# Editing a minibinder against GlxC from Rhizobium meliloti

Target, protein GlxC: MPVIDLATTPLREFNRSLHNIQQGSNDLSYEVANPRGSHAVAVGIDGPVVVDVNGSVGYYCAGMNDGGTVTVHGSAGPGVAENMMSGKVVIEGDASQYAGATGRGGLLVIKGNAASRCGISMKGIDIVVHGNIGHMSAFMGQSGHLVVLGDAGDALGDSLYEAKLFVRGTVKSLGADCIEKEMRPEHLQKLAELLEKADVKDVRPEEFKRYGSARKLYNFNIDNADAY

Starting binder, 76 residues: DYFSLTFTEDMLIITMEYDDGLYTLTRETVKDPDDPDKNLVVITLEDPDGNVQEWVYPDDSDEYLEKHQEIIREYF

Computed backbone of the complex, before any changes:
Amino acid sequence: MPVIDLATTPLREFNRSLHNIQQGSNDLSYEVANPRGSHAVAVGIDGPVVVDVNGSVGYYCAGMNDGGTVTVHGSAGPGVAENMMSGKVVIEGDASQYAGATGRGGLLVIKGNAASRCGISMKGIDIVVHGNIGHMSAFMGQSGHLVVLGDAGDALGDSLYEAKLFVRGTVKSLGADCIEKEMRPEHLQKLAELLEKADVKDVRPEEFKRYGSARKLYNFNIDNADAY
Amino acid sequence: DYFSLTFTEDMLIITMEYDDGLYTLTRETVKDPDDPDKNLVVITLEDPDGNVQEWVYPDDSDEYLEKHQEIIREYF
């Protein structure tokens, strides 16, 4: 497995090598040394590459990921896995604002805490946070799943559509159009699958509450959702 | 090196400094001026010389995602 040292290899050169991988190459796995908070690490992947980053990264790590597997052995700055289309991103430390924003597919696992606006505008991504999430997470979420083992901050799920939120801890407040919903067998099954994929141990799906959009019930009743 | 990321409910702005200067990528959702029930996604890229390229797509199409990724792959 090649080791790329970002202290001596320009980041754009490394990123470009991830985009030019020929089908069937044995060089589909990379270890990255000395990321040192570098921005835009491992962006634009569109194939089944595996990247292990040995340290913390800055902004936009694994942005626009389509099919790659990126593991950060550290923390990530704002916008990690923005607009992921498929694949998997694992942050072993904390993530900053906008983790998984606008994601269309794939799995983002944050083993620490995420900050504000985790999963905003999500449209099909699955996100599992072992710790807490901050203010306005899942804002305008259209579809996908957000799983939080810790607590959620203010205005969770503001303007939520069909994204499904699962929180084991406390929720400081719900945003507009976001309500607690019944946990049904299909939700327990999906949650169990996500917990397994995120390597979560000793946690049962029944420990979570589910939150989702009020819009369907809303369309059939007198509307008061403009309160937010 | 300089890097900035701004995210609002309908805009993403990424600014990144490289050896040849500053690049700014913007992805914004706006209302379609010809159809109030639809939105457009406007992508812009400003290069270090101040040249601006612009692409416009329907927001219910995946074409803007392909363009955004293409820009990321070419410039970032």
């Amino acid at each position: 497995m090649p080791v790329i040292d970002l202290a001596t290899t320009p980041l754009r050169e490394f990123n470009r090598s991830l985009h030019n991988i020929q089908q069937g190459s044995n060089d589909l796995s990379y270890e990255v040394a000395n990321p040192r908070g570098s921005h835009a690490v491992a962006v634009g992947i569109d194939g089944p590459v595996v990247v292990d980053v040995n340290g913390s990264v800055g902004y936009y790590c694994a942005g626009m990921n389509d099919g790659g597997t990126v593991t950060v052995h550290g923390s990530a700055g704002p916008g990690v896995a923005e607009n992921m289309m498929s694949g998997k991103v694992v942050i072993e430390g904390d993530a900053s604002q906008y983790a998984g924003a606008t994601g269309r597919g794939g799995l983002l696992v944050i083993k620490g805490n995420a900050a504000s606006r985790c999963g905003i505008s999500m449209k099909g991504i699955d996100i599992v946070v072992h710790g807490n999430i901050g203010h306005m997470s899942a804002f305008m979420g259209q579809s996908g799943h957000l799983v939080v083992l810790g607590d959620a901050g203010d205005a969770l799920g503001d303007s939520l559509y069909e994204a499904k939120l699962f929180v084991r801890g406390t929720v400081k407040s719900l945003g507009a159009d976001c309500i607690e919903k019944e946990m049904r067998p299909e939700h327990l099954q999906k949650l169990a699958e996500l917990l397994e994929k995120a390597d979560v141990k000793d946690v049962r799906p029944e420990e979570f509450k589910r939150y989702g959009s009020a819009r369907k019930l809303y369309n059939f009743n007198i509307d008061n959702a403009d309160a937010y | 090196d300089y890097f900035s990321l701004t995210f609002t409910e309908d805009m993403l702005i990424i600014t990144m400094e490289y050896d040849d200067g500053l690049y700014t990528l913007t992805r914004e959702t706006v209302k379609d001026p010809d159809d109030p029930d639809k939105n457009l996604v406007v992508i812009t890229l400003e290069d270090p010389d101040g040249n601006v390229q612009e692409w416009v797509y329907p927001d219910d199409s995946d074409e803007y995602l392909e363009k955004h990724q293409e820009i990321i792959r070419e410039y970032f």

The starting binder met GlxC with its strands and a helix. On the first strand, Phe3 and Leu5 lay against target Tyr59 and Tyr60, and Phe7 against a patch around target Tyr98. Tyr18 on the second strand touched target Arg12, and Arg27 on the third paired with target Glu82. The binder's helix ran from target Arg104, past Met64, to His19 and the loop carrying Gly44 and Asp46.

All structures and outcomes here were predicted by computation, and none was tested at the bench. Each trial was made on the best design so far, called the working design.

## Trial 1: R27T/Q69F

R27T/Q69F was predicted to give a worse binder and was dropped. Thr27 lost the arginine's salt bridge to target Glu82 and hydrogen bond to Thr102. In the binder's helix, Phe69 spread over the target's Gly44 loop, Met64 and Met85, but could not reproduce the glutamine's hydrogen bonds to the backbone of target Ile45 and Met64. Either polar loss could have been responsible.

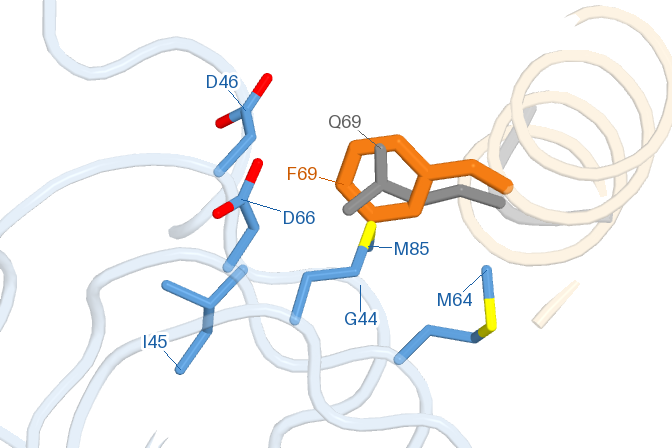
Q69F near target Gly44, Ile45, Met64 and Met85, with the old side chain gray, the new one orange and target residues blue. Dashes in these pictures mark polar contacts in a single prediction; the text goes by what most predictions agree on, which may be fewer bonds.

## Trial 2: Q69F/R73A

The Q69F/R73A variant was expected to bind far less avidly than the working design. Binder Arg73 had rested on target His19 and Gly44, hydrogen-bonded to their backbones and paired with Asp46; alanine kept none of this. Binder Phe69 again traded hydrogen bonds for packing. With Q69F common to both trials, the steeper fall suggested that R73A cost more than R27T.

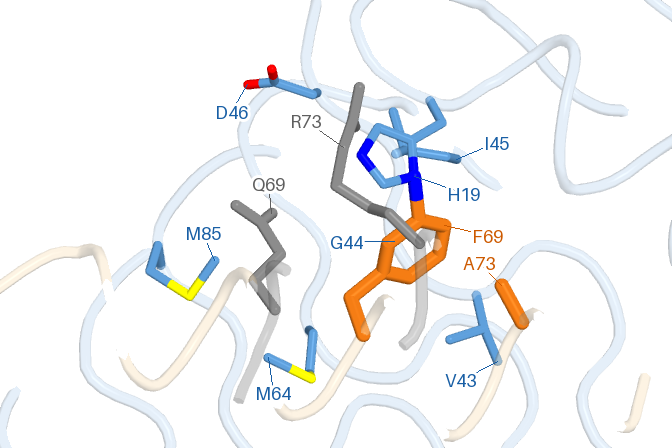
Q69F/R73A beside target His19, Gly44, Asp46 and Met64.

## Trial 3: R27A/P33D

R27A/P33D was predicted to weaken the complex. Shortening binder Arg27 again removed its links to target Glu82 and Thr102, and binder Phe7 came away from target Thr102 and Ile120. Loop position 33 made no lasting contact as either residue. The lost arginine seemed the likelier cause, although replacing a proline could also have loosened the binder's loop.

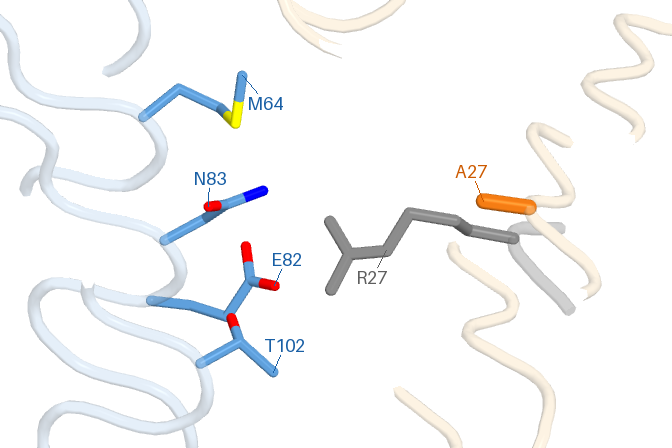
R27A with target Glu82, Asn83 and Thr102.

## Trial 4: Y18E/R73Y

Relative to the working design, Y18E/R73Y sharply lowered predicted affinity. Binder Glu18 gained a salt bridge to target Arg12, but Tyr73 only leaned on target His19, abandoning Gly44 and Asp46. Binder Asp62 also lost its pairing with target Arg104. A rigid ring was probably a poor substitute for a flexible hydrogen-bond donor at 73, though the edits were not separated.

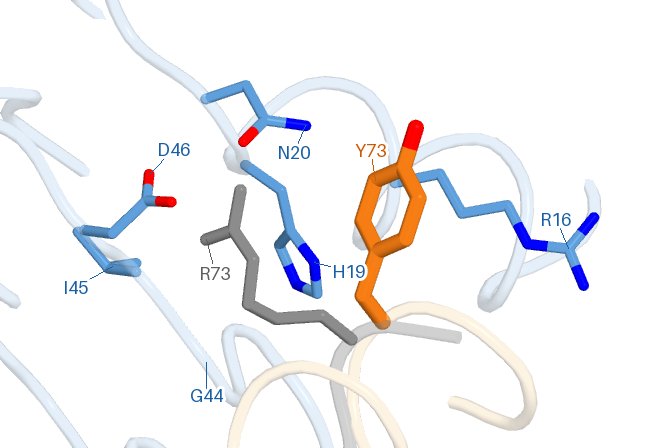
R73Y with target His19, Gly44 and Asp46.

## Trial 5: F3L/L5M

F3L/L5M was probably a neutral change, as modelled, and was not kept. Binder Leu3 held on to target His39 but gave up Tyr59 and Tyr60. Met5 still covered those target tyrosines, and reached Gly79 and Glu82 in place of Tyr98. This stretch of strand seemed to accept different hydrophobic shapes.

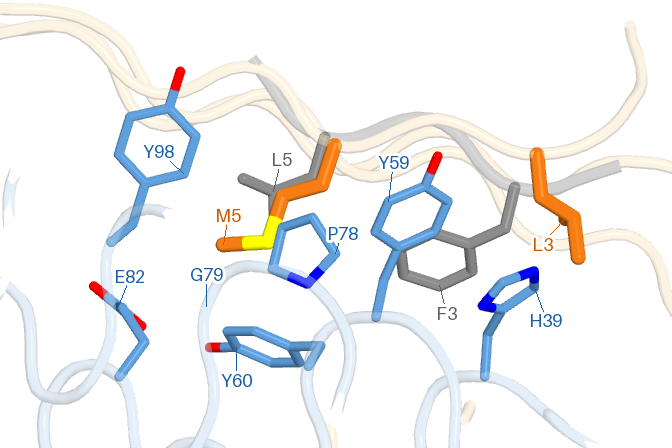
F3L/L5M beside target His39, Tyr59, Tyr60 and Glu82.

## Trial 6: D1H/F3L

The D1H/F3L variant was expected to bind about as well as the working design, which stayed in place. Binder Asp1 had only grazed target His39, and His1 found no regular partner. Leu3 just brushed target His39 and Tyr59, while the backbones of binder Ser4 and Thr15 gained hydrogen bonds to that tyrosine, perhaps offsetting the lost ring.

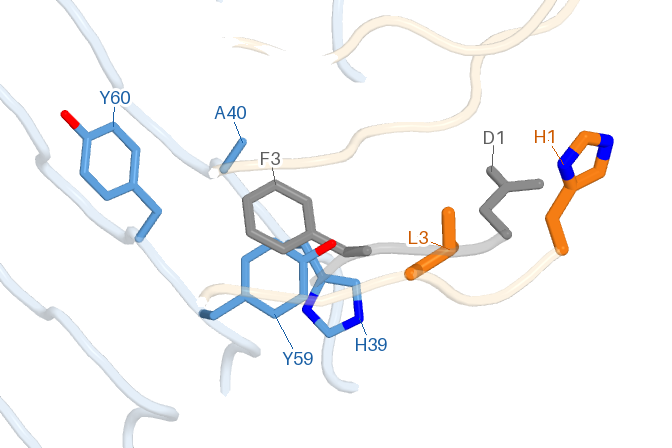
D1H/F3L near target His39, Ala40, Tyr59 and Tyr60.

## Trial 7: Y18W/R73F

Y18W/R73F weakened the computed complex. Binder Trp18 lay on target Arg12 as the tyrosine had. Phe73 touched target His19, Asn20, Gly44 and Asp46, but offered neither charge nor a side-chain donor, and binder Gln69 lost its bonds to the target backbone. Covering this polar patch was apparently no replacement for bonding to it, although Trp18 may have shared the blame.

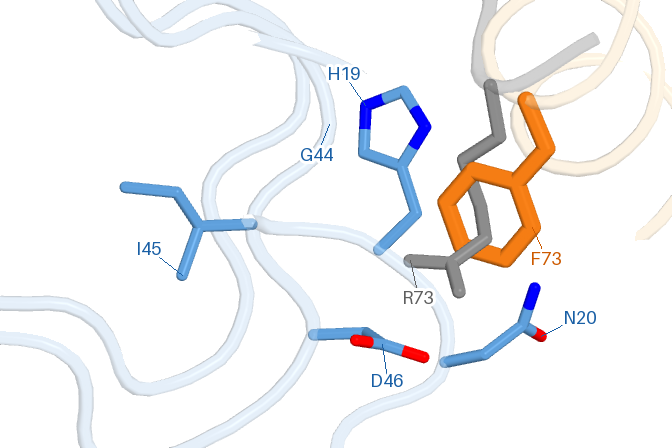
R73F with target His19, Asn20, Gly44 and Asp46.

## Trial 8: L65Y/R73Q

Against the working design, L65Y/R73Q raised predicted affinity, and both edits were carried forward. Binder Leu65 had rested on target Arg104; Tyr65 instead settled among target Met64, Asn83 and Met85 and hydrogen-bonded to the Met64 backbone. Binder Gln73 stayed against target His19 and hydrogen-bonded to Asp46 and the Gly44 backbone. A positive charge at 73 thus appeared dispensable when hydrogen bonding survived, but neither edit could be credited alone.

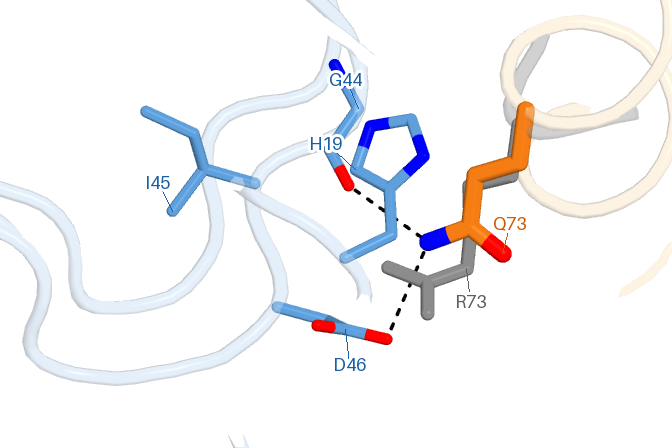
R73Q with target His19, Gly44, Ile45 and Asp46.

## Trial 9: T29I/H68Q

T29I/H68Q came out roughly neutral in the prediction and was not adopted. Binder position 29 stayed clear of the target. Gln68 kept the histidine's contact with target Met64 and added hydrogen bonds to Tyr60, Glu82 and Asn83. Meanwhile binder Tyr65 let go of target Met64, and binder Arg27 of target Thr102, so gains and losses may have cancelled.

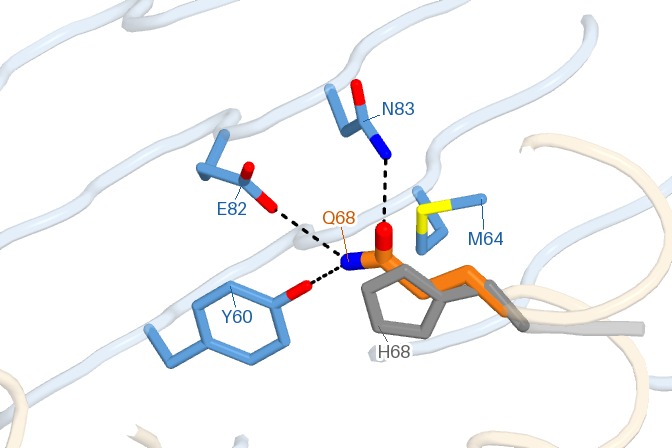
H68Q among target Tyr60, Met64, Glu82 and Asn83.

## Trial 10: H68L/Q73R

The H68L/Q73R variant was predicted to bind far less avidly than the working design. Binder Arg73 recovered its salt bridge with target Asp46, and Leu68 still touched target Met64, though binder Tyr65 no longer did. Since arginine had served at 73 before, suspicion fell on placing leucine near the polar target Glu82 and Asn83. The contacts did not explain so large a drop.

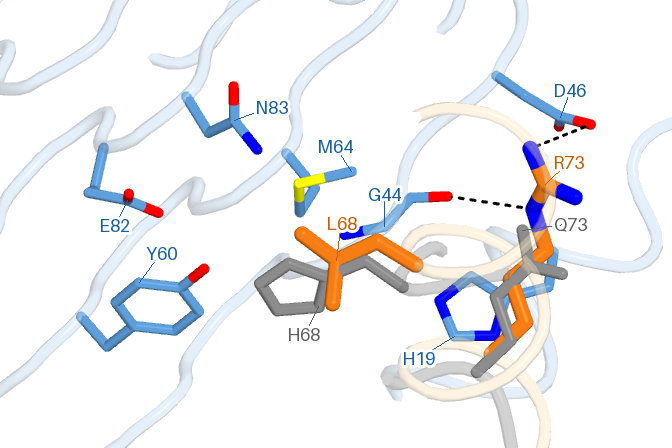
H68L/Q73R with target His19, Asp46, Met64, Glu82 and Asn83.

## Trial 11: Y65L/Q69L

Y65L/Q69L was expected to leave the strength of the complex about unchanged, and was set aside. Binder Leu65 lost the bond to the target Met64 backbone and lay on Met85 and Arg104. Leu69 kept the packing against target Gly44 and Met64 without the glutamine's hydrogen bonds. Those bonds from 65 and 69 seemed nonessential, hinting that Gln73 had mattered in trial 8.

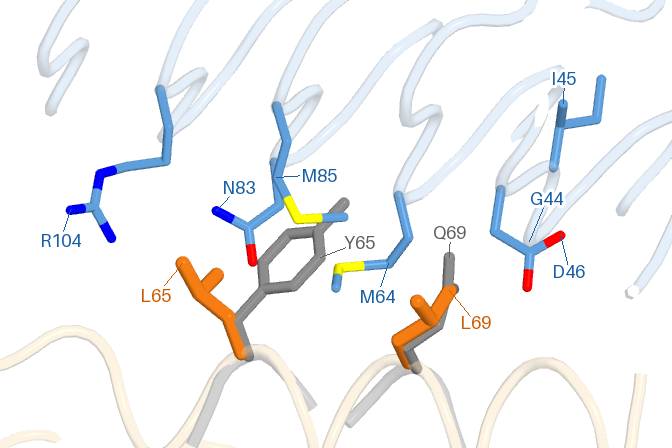
Y65L/Q69L with target Gly44, Met64, Met85 and Arg104.

## Trial 12: H68Q/Q69L

With the working design as the baseline, H68Q/Q69L slightly raised predicted affinity, and both edits were kept. Binder Gln68 hydrogen-bonded to target Tyr60 and Asn83, Leu69 sat against target Gly44 and Met64, and binder Ile72 now reached that methionine too. Each edit had been neutral with another partner, so the small gain may have needed the combination of a polar 68 and a compact, nonpolar 69.

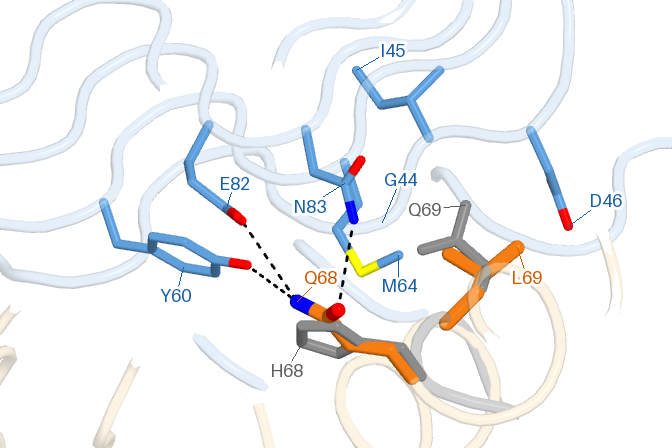
H68Q/Q69L with target Gly44, Tyr60, Met64 and Asn83.

## Trial 13: Y18F/E66K

Y18F/E66K was, by prediction, probably neutral, and the working design stood. Without its hydroxyl, the ring at binder position 18 still lay on target Arg12. Position 66 in the binder's helix had no persistent contact with either charge, consistent with the reversal mattering little.

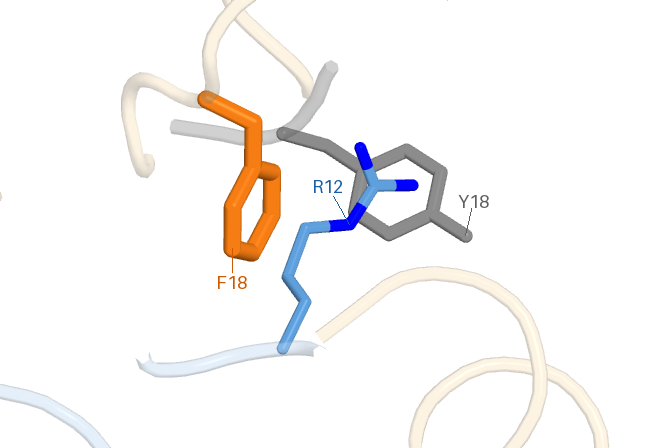
Y18F beside target Arg12, with the old binder superposed on the new pose.

## Trial 14: F7I/D10N

The F7I/D10N variant was expected to bind more avidly and became the working design. Binder Ile7 retained target Glu82 and Tyr98 but gave up Ala101, Thr102 and Ile120, while loop position 10 had no stable contact before or after. Nearby, the backbone of binder Glu9 gained a hydrogen bond to target Ser121, and binder Leu12 met target Tyr60. The smaller side chain or the lost charge may have let these strands seat better; the edited residues' own contacts did not account for the gain.

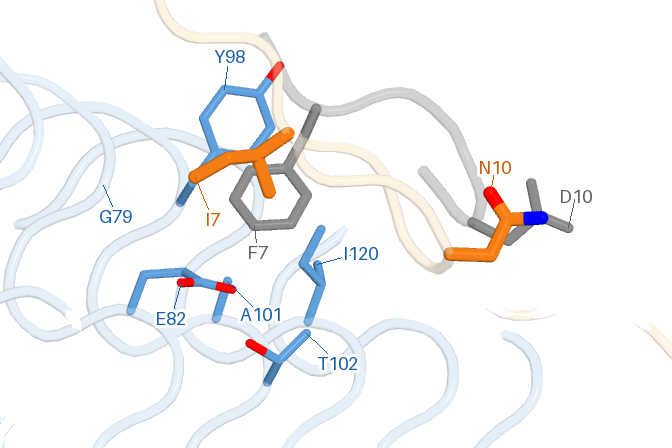
F7I/D10N with target Glu82, Tyr98, Ala101, Thr102 and Ile120.

## Trial 15: Y18F/V56T

Y18F/V56T was predicted to weaken the complex and was dropped. Binder Tyr18 by now hydrogen-bonded to target Arg16, and Phe18 kept only the contact with target Arg12. Position 56, on the binder's fifth strand, lay outside the interface. Either the lost bond or a polar threonine unsettling the fold could have been at fault, and Y18F had been tolerated earlier.

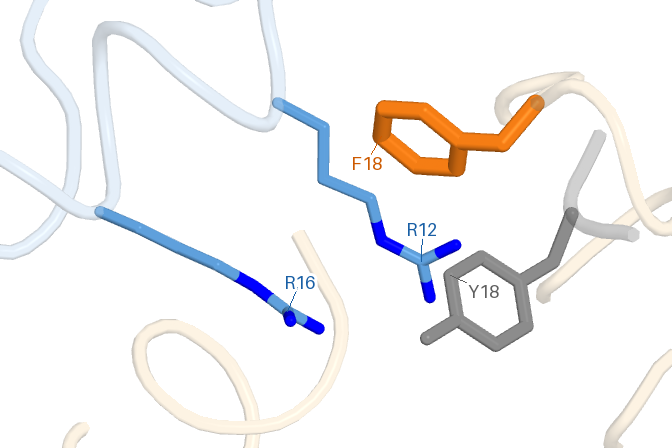
Y18F with target Arg12 and Arg16.

## Trial 16: F3N/Y18A

F3N/Y18A kept predicted affinity near that of the working design and was not carried forward. Binder Asn3 retained target His39 and Tyr59 but lost Ala40 and Tyr60, and the backbones of binder Ser4 and Thr15 again bonded to target Tyr59. Ala18 still touched target Arg12, without the bond to Arg16. That tolerance pointed toward V56T as the problem in trial 15, without proving it.

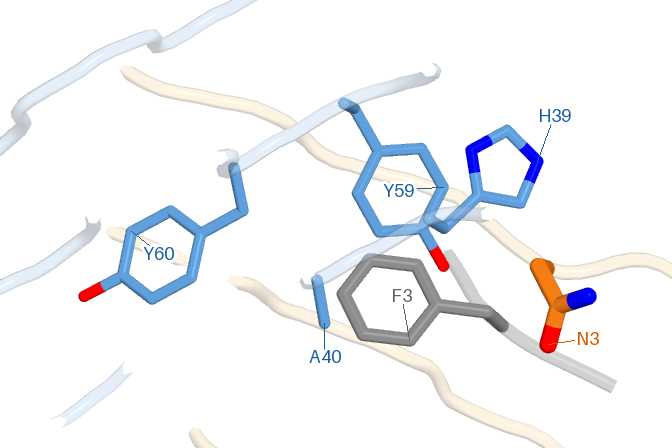
F3N beside target His39, Ala40, Tyr59 and Tyr60.

## The final design

The best design came from trial 14, carried F7I/D10N/L65Y/H68Q/Q69L/R73Q, and was predicted to be far better than the start, with a confidently modelled interface.

Final binder: DYFSLTITENMLIITMEYDDGLYTLTRETVKDPDDPDKNLVVITLEDPDGNVQEWVYPDDSDEYYEKQLEIIQEYF

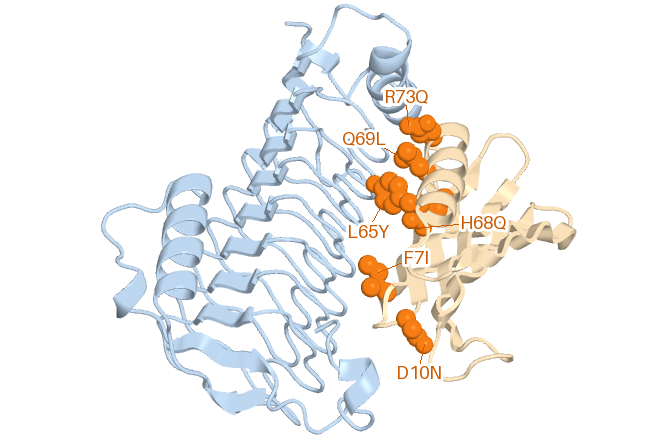
The whole final complex, with the target pale blue, the binder pale orange and side chains that differ from the start as orange spheres.

## What GlxC wanted from a binder

The predictions favored flexible hydrogen-bond donors facing the target's acidic residues: glutamine at binder position 73, against target Asp46 and the Gly44 backbone, and arginine at 27, against target Glu82. Every variant with alanine or an aromatic ring at 73, or a short residue at 27, fared worse, although each carried a second edit.

Around target Met64, they favored a binder helix with tyrosine at 65, where leucine was also tolerated, a polar residue such as glutamine at 68, and leucine at 69 beside the unchanged Ile72. Leu68 and Phe69 appeared only in poorer designs and seemed best avoided.

On the binder's strands, they favored hydrophobic residues at 5, 7, 12 and 14 over target Tyr59, Tyr60 and Tyr98, with Ile7 accompanied by Asn10; positions 12 and 14 were never varied. Binder positions 3 and 18 accepted smaller side chains, while Val56 was safer left alone. Broader contact alone was a poor guide: what seemed to count was keeping hydrogen-bonding side chains at 27, 68 and 73, with nonpolar packing around them.